# Design review: a helical minibinder against a carboxypeptidase regulatory-like domain

The target is a carboxypeptidase regulatory-like domain-containing protein from Pseudomonadota.

Target sequence: MAASLCSASFAHTPLCACYGNGDGTVLCEGGFSDGASAAGIAMKVVDGTGNAIVDGKMDSNSEFEFTAPEGPYSVVFEGGEGHQIVIPSTDIAQ
Starting binder: NHFILQMIAIQVKIIAPIAEYYRRKARREFDALKASGKNSSRARRELERLLAIRRKGHFILTILKKVKKTKDTQEKLNILGVAKRVFREMLRLA

The two are predicted to dock like this:
């Protein structure tokens, strides 16, 4: 058996989306292309100058909730080396 | 893979109007609750259901965009499998 054909671990694309709840809070949901849970994956909210406002983690339901800061911000899904997703506030529907 | 891109275009044409419908419906319920001052547990549960449906629709649309940016054909299919699962979850809420 060719060893390169057994490397199924390459199939691990991070997935994350965030959506406003309508009350000033934002809920993010995460996952991976292989069906793995995003529970425990580090999450950050950074303001327009790059300062971290919130440091947290996806919960056991692969969800992360925060209060939206005023002004521009980004949500960072820290899926591990090479698996980061950055979602600018302009992509988060309220 | 132009076939996969055609499948994505069809899925977006189906999912986007559904997500927009539930977005508008959730907004109307939120506004009605604020205007009326009612805070029944039934009304709040209905709003939460509508918001969950809206979030699922948004998640599907987000990861369908990810498929377009993914070069590996097997990973595209893996992400489409996730989208299919989330769509079923969305239907259970509807």
């Amino acid at each position: 058996m060719a060893a390169s054909l057994c490397s199924a671990s390459f199939a691990h694309t991070p997935l994350c989306a965030c959506y406003g709840n309508g009350d000033g809070t934002v809920l993010c949901e995460g996952g991976f292309s292989d069906g793995a849970s995003a529970a425990g994956i580090a999450m950050k909210v950074v303001d327009g100058t790059g300062n971290a406002i919130v440091d947290g983690k996806m919960d056991s339901n692969s969800e992360f909730e925060f209060t939206a800061p005023e002004g521009p911000y980004s949500v960072v899904f820290e899926g591990g080396e090479g698996h980061q997703i950055v979602i600018p506030s302009t992509d988060i529907a309220q | 893979n132009h076939f996969i891109l055609q499948m994505i275009a069809i899925q977006v044409k189906i999912i986007a109007p559904i997500a927009e419908y539930y977005r508008r419906k959730a907004r109307r319920e939120f506004d009605a609750l604020k205007a009326s001052g009612k805070n029944s547990s039934r009304a709040r549960r209905e709003l939460e259901r509508l918001l969950a449906i809206r979030r699922k629709g948004h998640f599907i649309l987000t990861i369908l965009k990810k498929v377009k940016k993914t070069k590996d054909t097997q990973e595209k299919l893996n992400i489409l499998g996730v989208a299919k699962r989330v769509f079923r979850e969305m239907l259970r809420l509807a």

Every structure and every binding outcome below is a computed estimate, not a measurement, and would need experiments to confirm it.

## Helices 2 and 3 along the target's Thr13 to Ala17 stretch

The parent is the starting binder, and the edit is p.Lys56Tyr. Lys56 sits on binder helix 2, where it forms a salt bridge with the target's Glu29. For p.Lys56Tyr, binding to the target is predicted to be lower. Tyr56 finds no lasting partner on the target, and nearby the binder's Arg54 gives up its hydrogen bond to the backbone of target Gly20, while Arg55 gains one to target Asn21. The likely reason is charge: tyrosine is neutral and cannot replace the salt bridge to an acidic residue. The parent is unchanged.

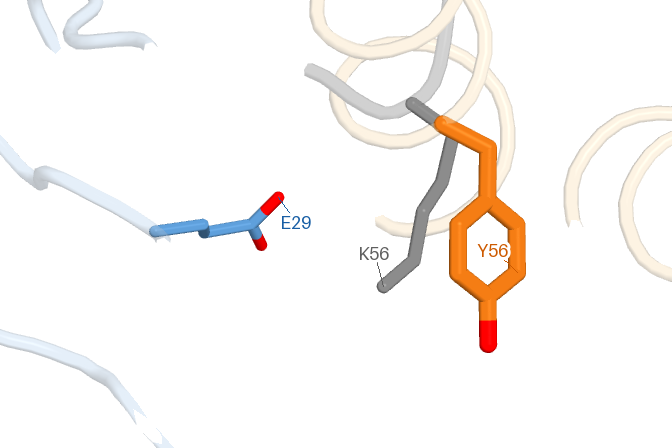
Close-up of p.Lys56Tyr beside target Glu29, with the old side chain in gray, the new one in orange and the target's residue in blue. In every panel, a dashed line is a polar contact in that particular model; the text counts only contacts that most of the models share.

The next variant carries p.Ile79Ala. Ile79, on binder helix 3, rests against the target's Thr13 and Leu15. Honestly, the p.Ile79Ala mutant looks like a large step backward in the predictions. Alanine reaches neither of those residues and keeps only a faint touch on target Ser33. Presumably the side chain is now too small to cover the greasy surface that isoleucine filled. The starting binder remains the parent.

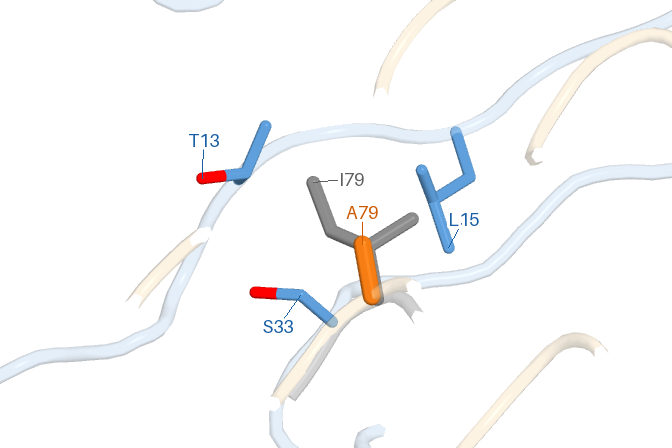
Close-up of p.Ile79Ala, with target residues Thr13, Leu15 and Ser33.

In p.Phe59His the edit falls on helix 2 again. The parent's Phe59 lies against Cys16, Ala17 and Glu29 of the target. Record for p.Phe59His. Predicted outcome: loss of affinity, plain but not extreme. His59 stays against Ala17 and gains a hydrogen bond to Glu29, but its contact with Cys16 goes. Nearby, the binder's Ile63 also comes away from target Leu15. One reading is that a smaller, more polar ring covers this largely nonpolar patch less well, and that the new hydrogen bond does not make up for it. The parent stands.

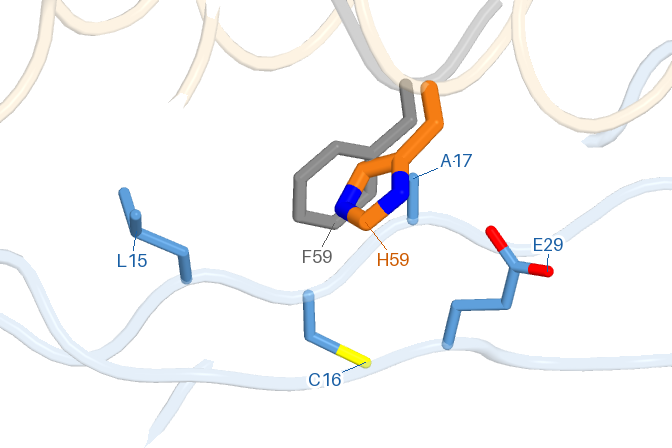
Close-up of p.Phe59His, with target residues Leu15, Cys16, Ala17 and Glu29.

The edit p.Glu75Lys moves to helix 3. Glu75 lies against the target's Ala11 and hydrogen-bonds to Thr13 and Ser33. If the binder undergoes p.Glu75Lys, its complex with the target is expected to form far less readily. The model does not settle on a trustworthy arrangement of the two proteins, so the contacts of Lys75 cannot be read. Reversing the charge at a site where an acid was hydrogen-bonding is a plausible cause. The variant is not carried forward.

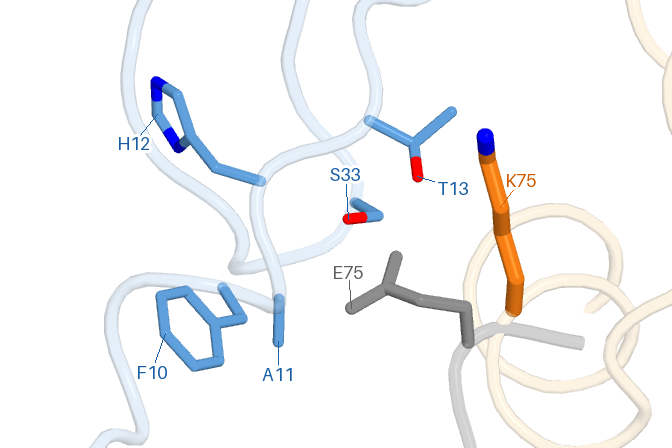
Close-up of p.Glu75Lys laid onto the parent's pose, with target residues Phe10, Ala11, His12, Thr13 and Ser33.

At the same position, p.Glu75Ala removes most of the side chain, and with it the means of reaching Ala11, Thr13 and Ser33 on the target. By prediction, p.Glu75Ala leaves the binder a much weaker binder. Here the pose can be read, and Ala75 has no lasting contact with the target. Other binder side chains pick up contacts, including Arg27 with the backbone of target Gln94 and Lys66 with target Leu15, yet these do not rescue the prediction. Alanine cannot make side-chain hydrogen bonds, which probably accounts for much of the loss. The parent is still the starting binder.

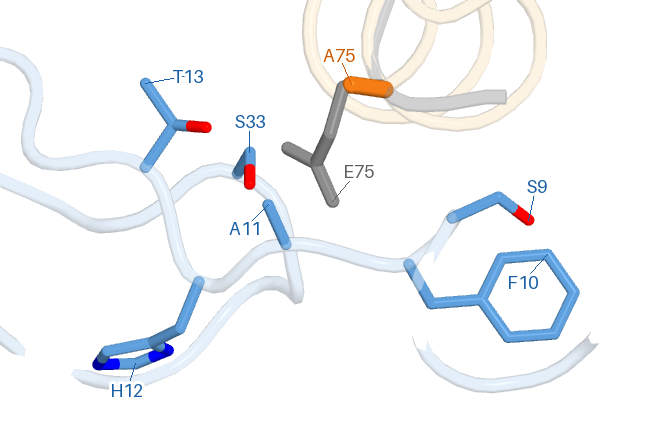
Close-up of p.Glu75Ala, with target residues Ser9, Phe10, Ala11, His12, Thr13 and Ser33.

Helix 2 comes up again with p.Phe59Ser, which replaces the ring lying against target Cys16, Ala17 and Glu29 with a short polar group. The p.Phe59Ser variant is set against the parent, and its predicted binding to the target is found to be inferior. Ser59 keeps only weak touches on Ala17 and Glu29, and both Ile63 and Ile79 of the binder lose contact with target Leu15. Serine is probably too small and too polar to fill the space the ring occupied. The parent holds.

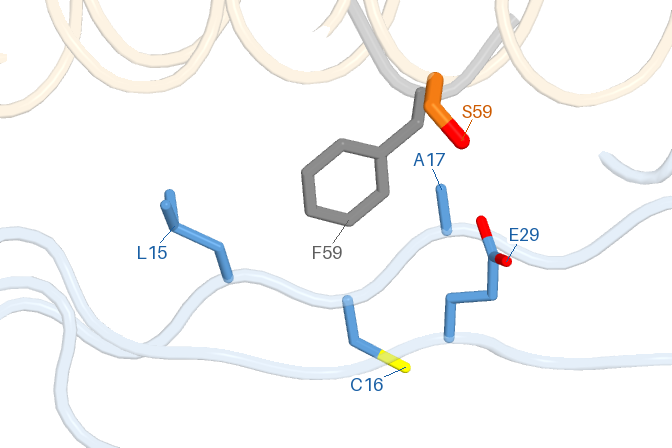
Close-up of p.Phe59Ser, with target residues Leu15, Cys16, Ala17 and Glu29.

## The Glu29 and Tyr19 side

The edit p.Lys56Arg exchanges one positively charged side chain for another at the residue that pairs with target Glu29. For p.Lys56Arg, binding to the target is predicted to hold about steady. Arg56 keeps the salt bridge. Around it, the binder's Arg54 loses its contacts with target Tyr19 and the Gly20 backbone, while Arg27 gains a hydrogen bond to the backbone of Gln94. Retained charge is the simplest explanation for the small effect. With no clear advance, the parent is kept.

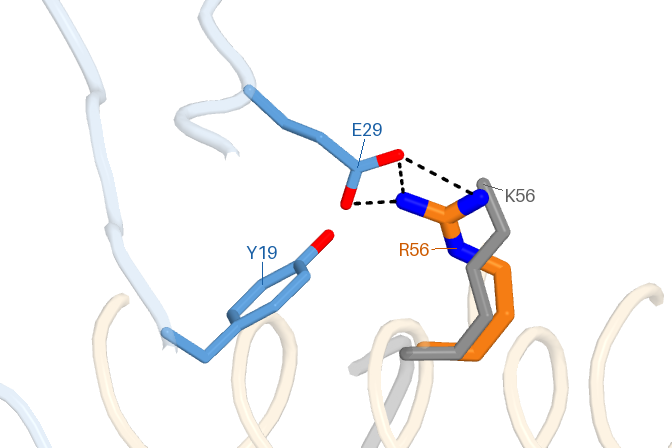
Close-up of p.Lys56Arg, with target residues Tyr19 and Glu29.

Two residues along helix 2, the edit is p.His58Phe. His58 hydrogen-bonds to the backbone of target Cys18 and lies against target Tyr19. Honestly, the p.His58Phe mutant looks like a wash in the predictions. Phe58 gives up the hydrogen bond but rests against Ala17, Cys18, Tyr19 and Ala93 of the target. It seems that wider nonpolar contact roughly pays for the lost polar one. The parent keeps His58.

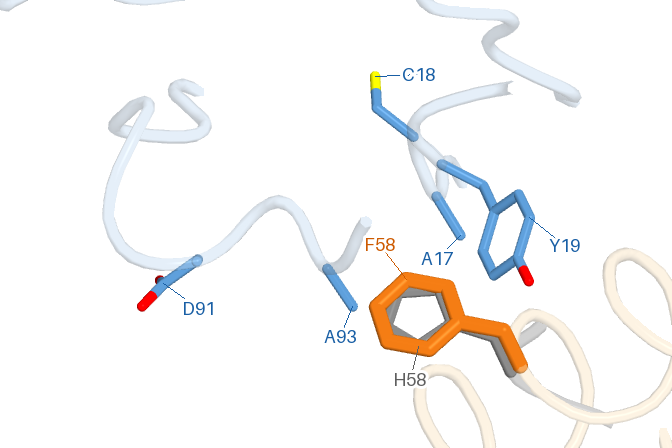
Close-up of p.His58Phe, with target residues Ala17, Cys18, Tyr19, Asp91 and Ala93.

## Position 75, facing Ala11, Thr13 and Ser33

The variant p.Glu75Phe puts a large nonpolar ring where Glu75 touches target Ala11 and hydrogen-bonds to Thr13 and Ser33. Record for p.Glu75Phe. Predicted outcome: large loss of affinity. The modelled complex is too uncertain for contacts to be assigned to Phe75. Phenylalanine has size but no way to make the acid's hydrogen bonds, which may be what counts. The parent is unchanged.

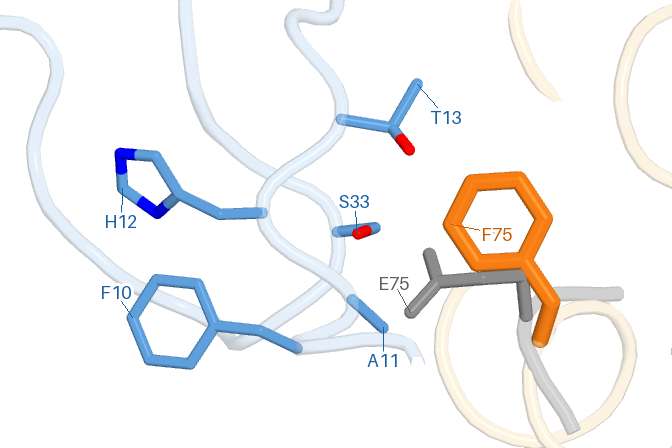
Close-up of p.Glu75Phe, with target residues Phe10, Ala11, His12, Thr13 and Ser33.

With p.Glu75His, the same glutamate gives way to a ring that can still hydrogen-bond but lacks the negative charge. If the binder undergoes p.Glu75His, its complex with the target is predicted to form much less readily. Again no dependable pose emerges, so the fate of the contacts with Ala11, Thr13 and Ser33 is unknown. The result suggests that polarity alone is not enough here. Glu75 stays in the parent.

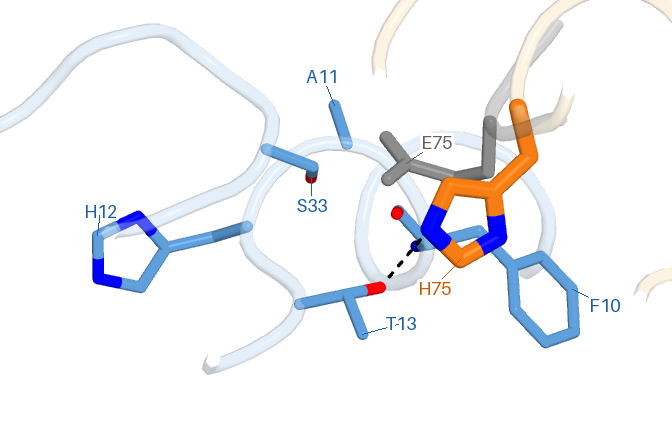
Close-up of p.Glu75His, with target residues Phe10, Ala11, His12, Thr13 and Ser33.

The edit p.Glu75Tyr offers a bulky ring with a hydroxyl group in place of the acid that reaches Ala11, Thr13 and Ser33. In the predictions, p.Glu75Tyr leaves the binder a far weaker binder. The placement of the two chains is once more too doubtful to interpret. Tyrosine can hydrogen-bond, but it is larger than glutamate and uncharged, and either difference could be to blame. The parent goes on as before.

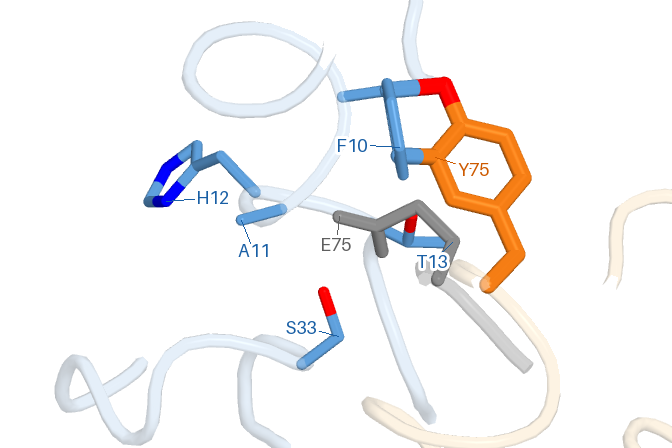
Close-up of p.Glu75Tyr, with target residues Phe10, Ala11, His12, Thr13 and Ser33.

## Helix 1 and the length of helix 2

The edit p.Phe30Tyr is on binder helix 1, at the rim of the interface, where Phe30 makes only a slight touch on target Gly22. The p.Phe30Tyr variant is set against the parent, and its predicted binding to the target is found to be superior. Tyr30 itself shows no lasting contact in this model. Elsewhere, the binder's Leu51 comes to rest against target Asn21, and Glu75 adds a hydrogen bond to the backbone of Thr13, while Arg54 loses its bond to the Gly20 backbone. The contacts do not show how the added hydroxyl would produce this gain. The variant becomes the new parent.

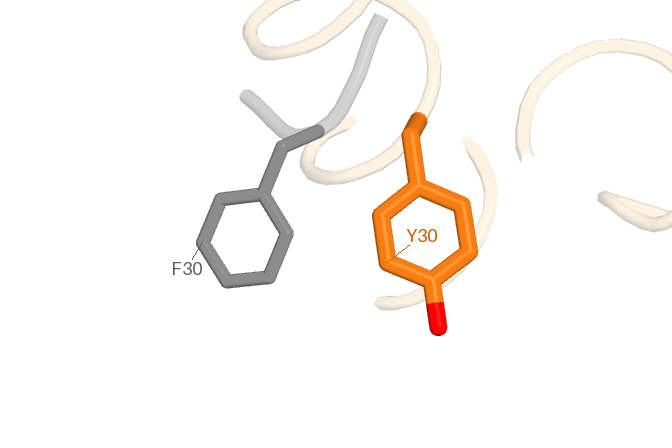
Close-up of p.Phe30Tyr with the old binder laid onto the new pose, no target residue being near enough to draw.

On that parent, the edit is p.Phe59Tyr. Phe59 now lies against Leu15, Cys16, Ala17 and Glu29 of the target. For p.Phe59Tyr, binding to the target is predicted to be higher. Tyr59 keeps all of those contacts, adds one with Gly30, and hydrogen-bonds to the backbone of Gly31. The probable reason is that tyrosine preserves the aromatic ring and brings a hydroxyl that the target can engage. This variant is carried forward, so the parent now holds Tyr30 and Tyr59.

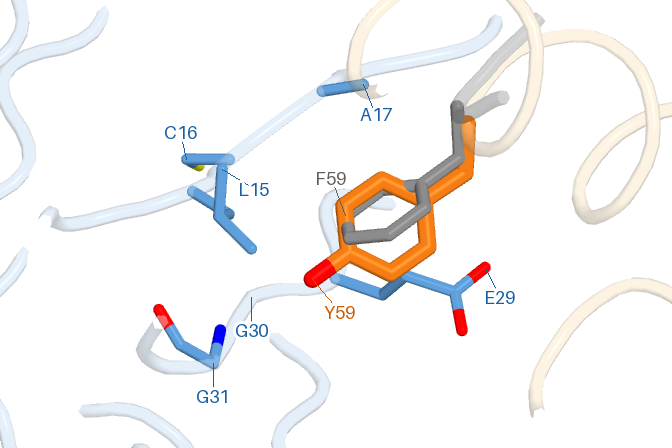
Close-up of p.Phe59Tyr, with target residues Leu15, Cys16, Ala17, Glu29, Gly30 and Gly31.

The edit p.Arg54Met is also on helix 2. Arg54 both lies against target Tyr19 and hydrogen-bonds to it. Honestly, the p.Arg54Met mutant looks like a wash by prediction. Met54 still rests against Tyr19 but has lost the hydrogen bond. Nonpolar contact with the tyrosine may supply most of what this position gave in that parent. Arg54 is retained.

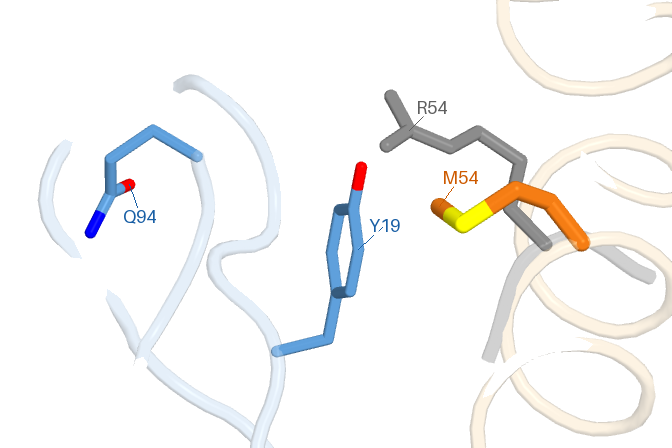
Close-up of p.Arg54Met, with target residues Tyr19 and Gln94.

The edit p.Leu47Arg lies nearer the start of helix 2, where Leu47 has no lasting contact with the target. Record for p.Leu47Arg. Predicted outcome: gain of affinity. Arg47 does not touch the target steadily either. Elsewhere, Leu51 now rests against target Tyr19, and Arg54 hydrogen-bonds to the backbone of Gln94. The contacts do not explain the gain directly; since the target has many more acidic than basic residues, an added positive charge may help from a distance. The variant becomes the parent, with Tyr30, Arg47 and Tyr59.

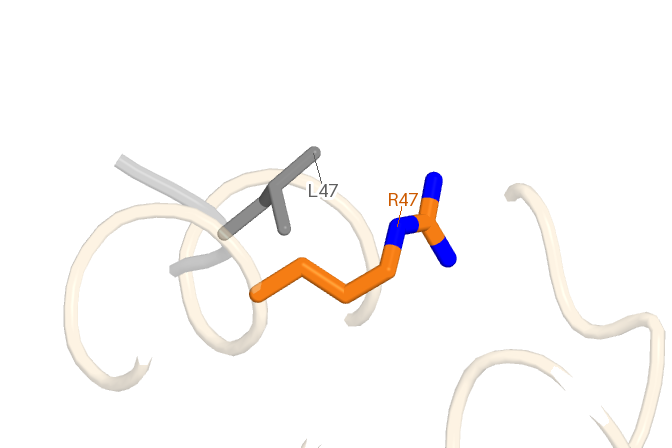
Close-up of p.Leu47Arg, with no target residue near enough to draw.

## Helix 3 at Glu75, with Tyr30, Arg47 and Tyr59 in place

In this parent, Glu75 touches target Ala11 and hydrogen-bonds to Thr13, through both side chain and backbone, and to Ser33. The edit is p.Glu75Leu. If the binder undergoes p.Glu75Leu, its complex with the target is predicted to form far less readily. Leu75 still lies against Ala11 and Thr13, but every hydrogen bond from this position is gone. Leucine is similar in size to glutamate, so the loss more likely reflects missing polar chemistry than missing bulk. The parent is kept.

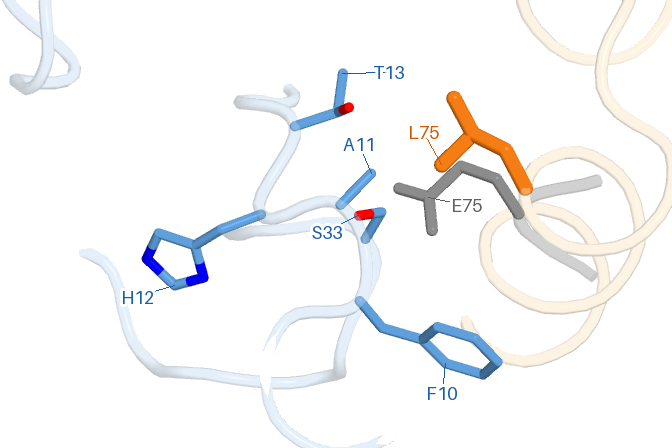
Close-up of p.Glu75Leu, with target residues Phe10, Ala11, His12, Thr13 and Ser33.

The overall best is therefore the parent with p.Phe30Tyr, p.Phe59Tyr and p.Leu47Arg, predicted to bind far better than the starting binder. In its model, Tyr30 does hydrogen-bond to the backbone of target Asn21.

Final binder: NHFILQMIAIQVKIIAPIAEYYRRKARREYDALKASGKNSSRARRERERLLAIRRKGHYILTILKKVKKTKDTQEKLNILGVAKRVFREMLRLA

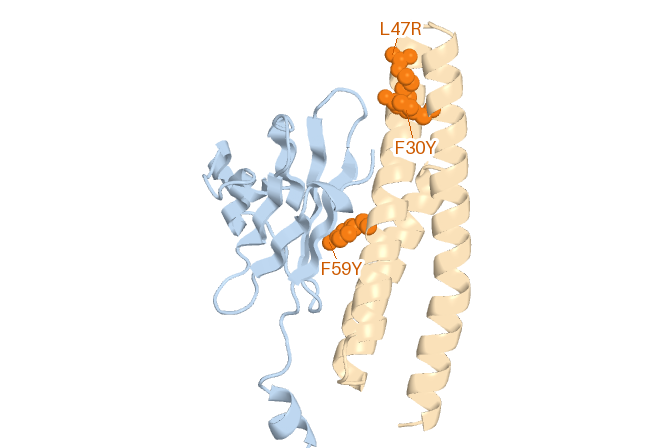
The whole final complex, with the target in pale blue, the binder in pale orange and the changed side chains at positions 30, 47 and 59 as orange spheres.

## What this target wants from a binder

The predictions favor, above all, a glutamate at binder position 75, where it meets target Ala11, Thr13 and Ser33. Positive, small, aromatic and nonpolar replacements all fare far worse. Aspartate and glutamine are untried, so the need for the negative charge itself is not fully isolated.

Position 79 calls for a nonpolar side chain with some bulk against Thr13 and Leu15; alanine is too small. Position 59 favors a large aromatic, best of all tyrosine, which covers Leu15 to Ala17 and also reaches the Gly31 backbone. Serine and histidine are poorer choices there, even though histidine can bond to Glu29.

Position 56 wants a positive charge facing Glu29. Lysine and arginine serve about equally, and neutral tyrosine does not. Positions 54 and 58, around Tyr19 and Cys18, are more tolerant: a nonpolar side chain can stand in for a polar one at little predicted cost, provided it still lies against Tyr19.

Tyrosine at 30 and arginine at 47 are both favored, but for reasons the contacts leave open. They are a reminder that edits at the rim, or outside direct contact, can matter. Arg55, Thr62, Lys66, Asn78 and Val82 also touch the target in the final model, but none has been varied, so their importance remains unknown.

The main things to avoid are losing the acid at 75, trimming the nonpolar bulk at 59 or 79, and leaving Glu29 without a positively charged partner.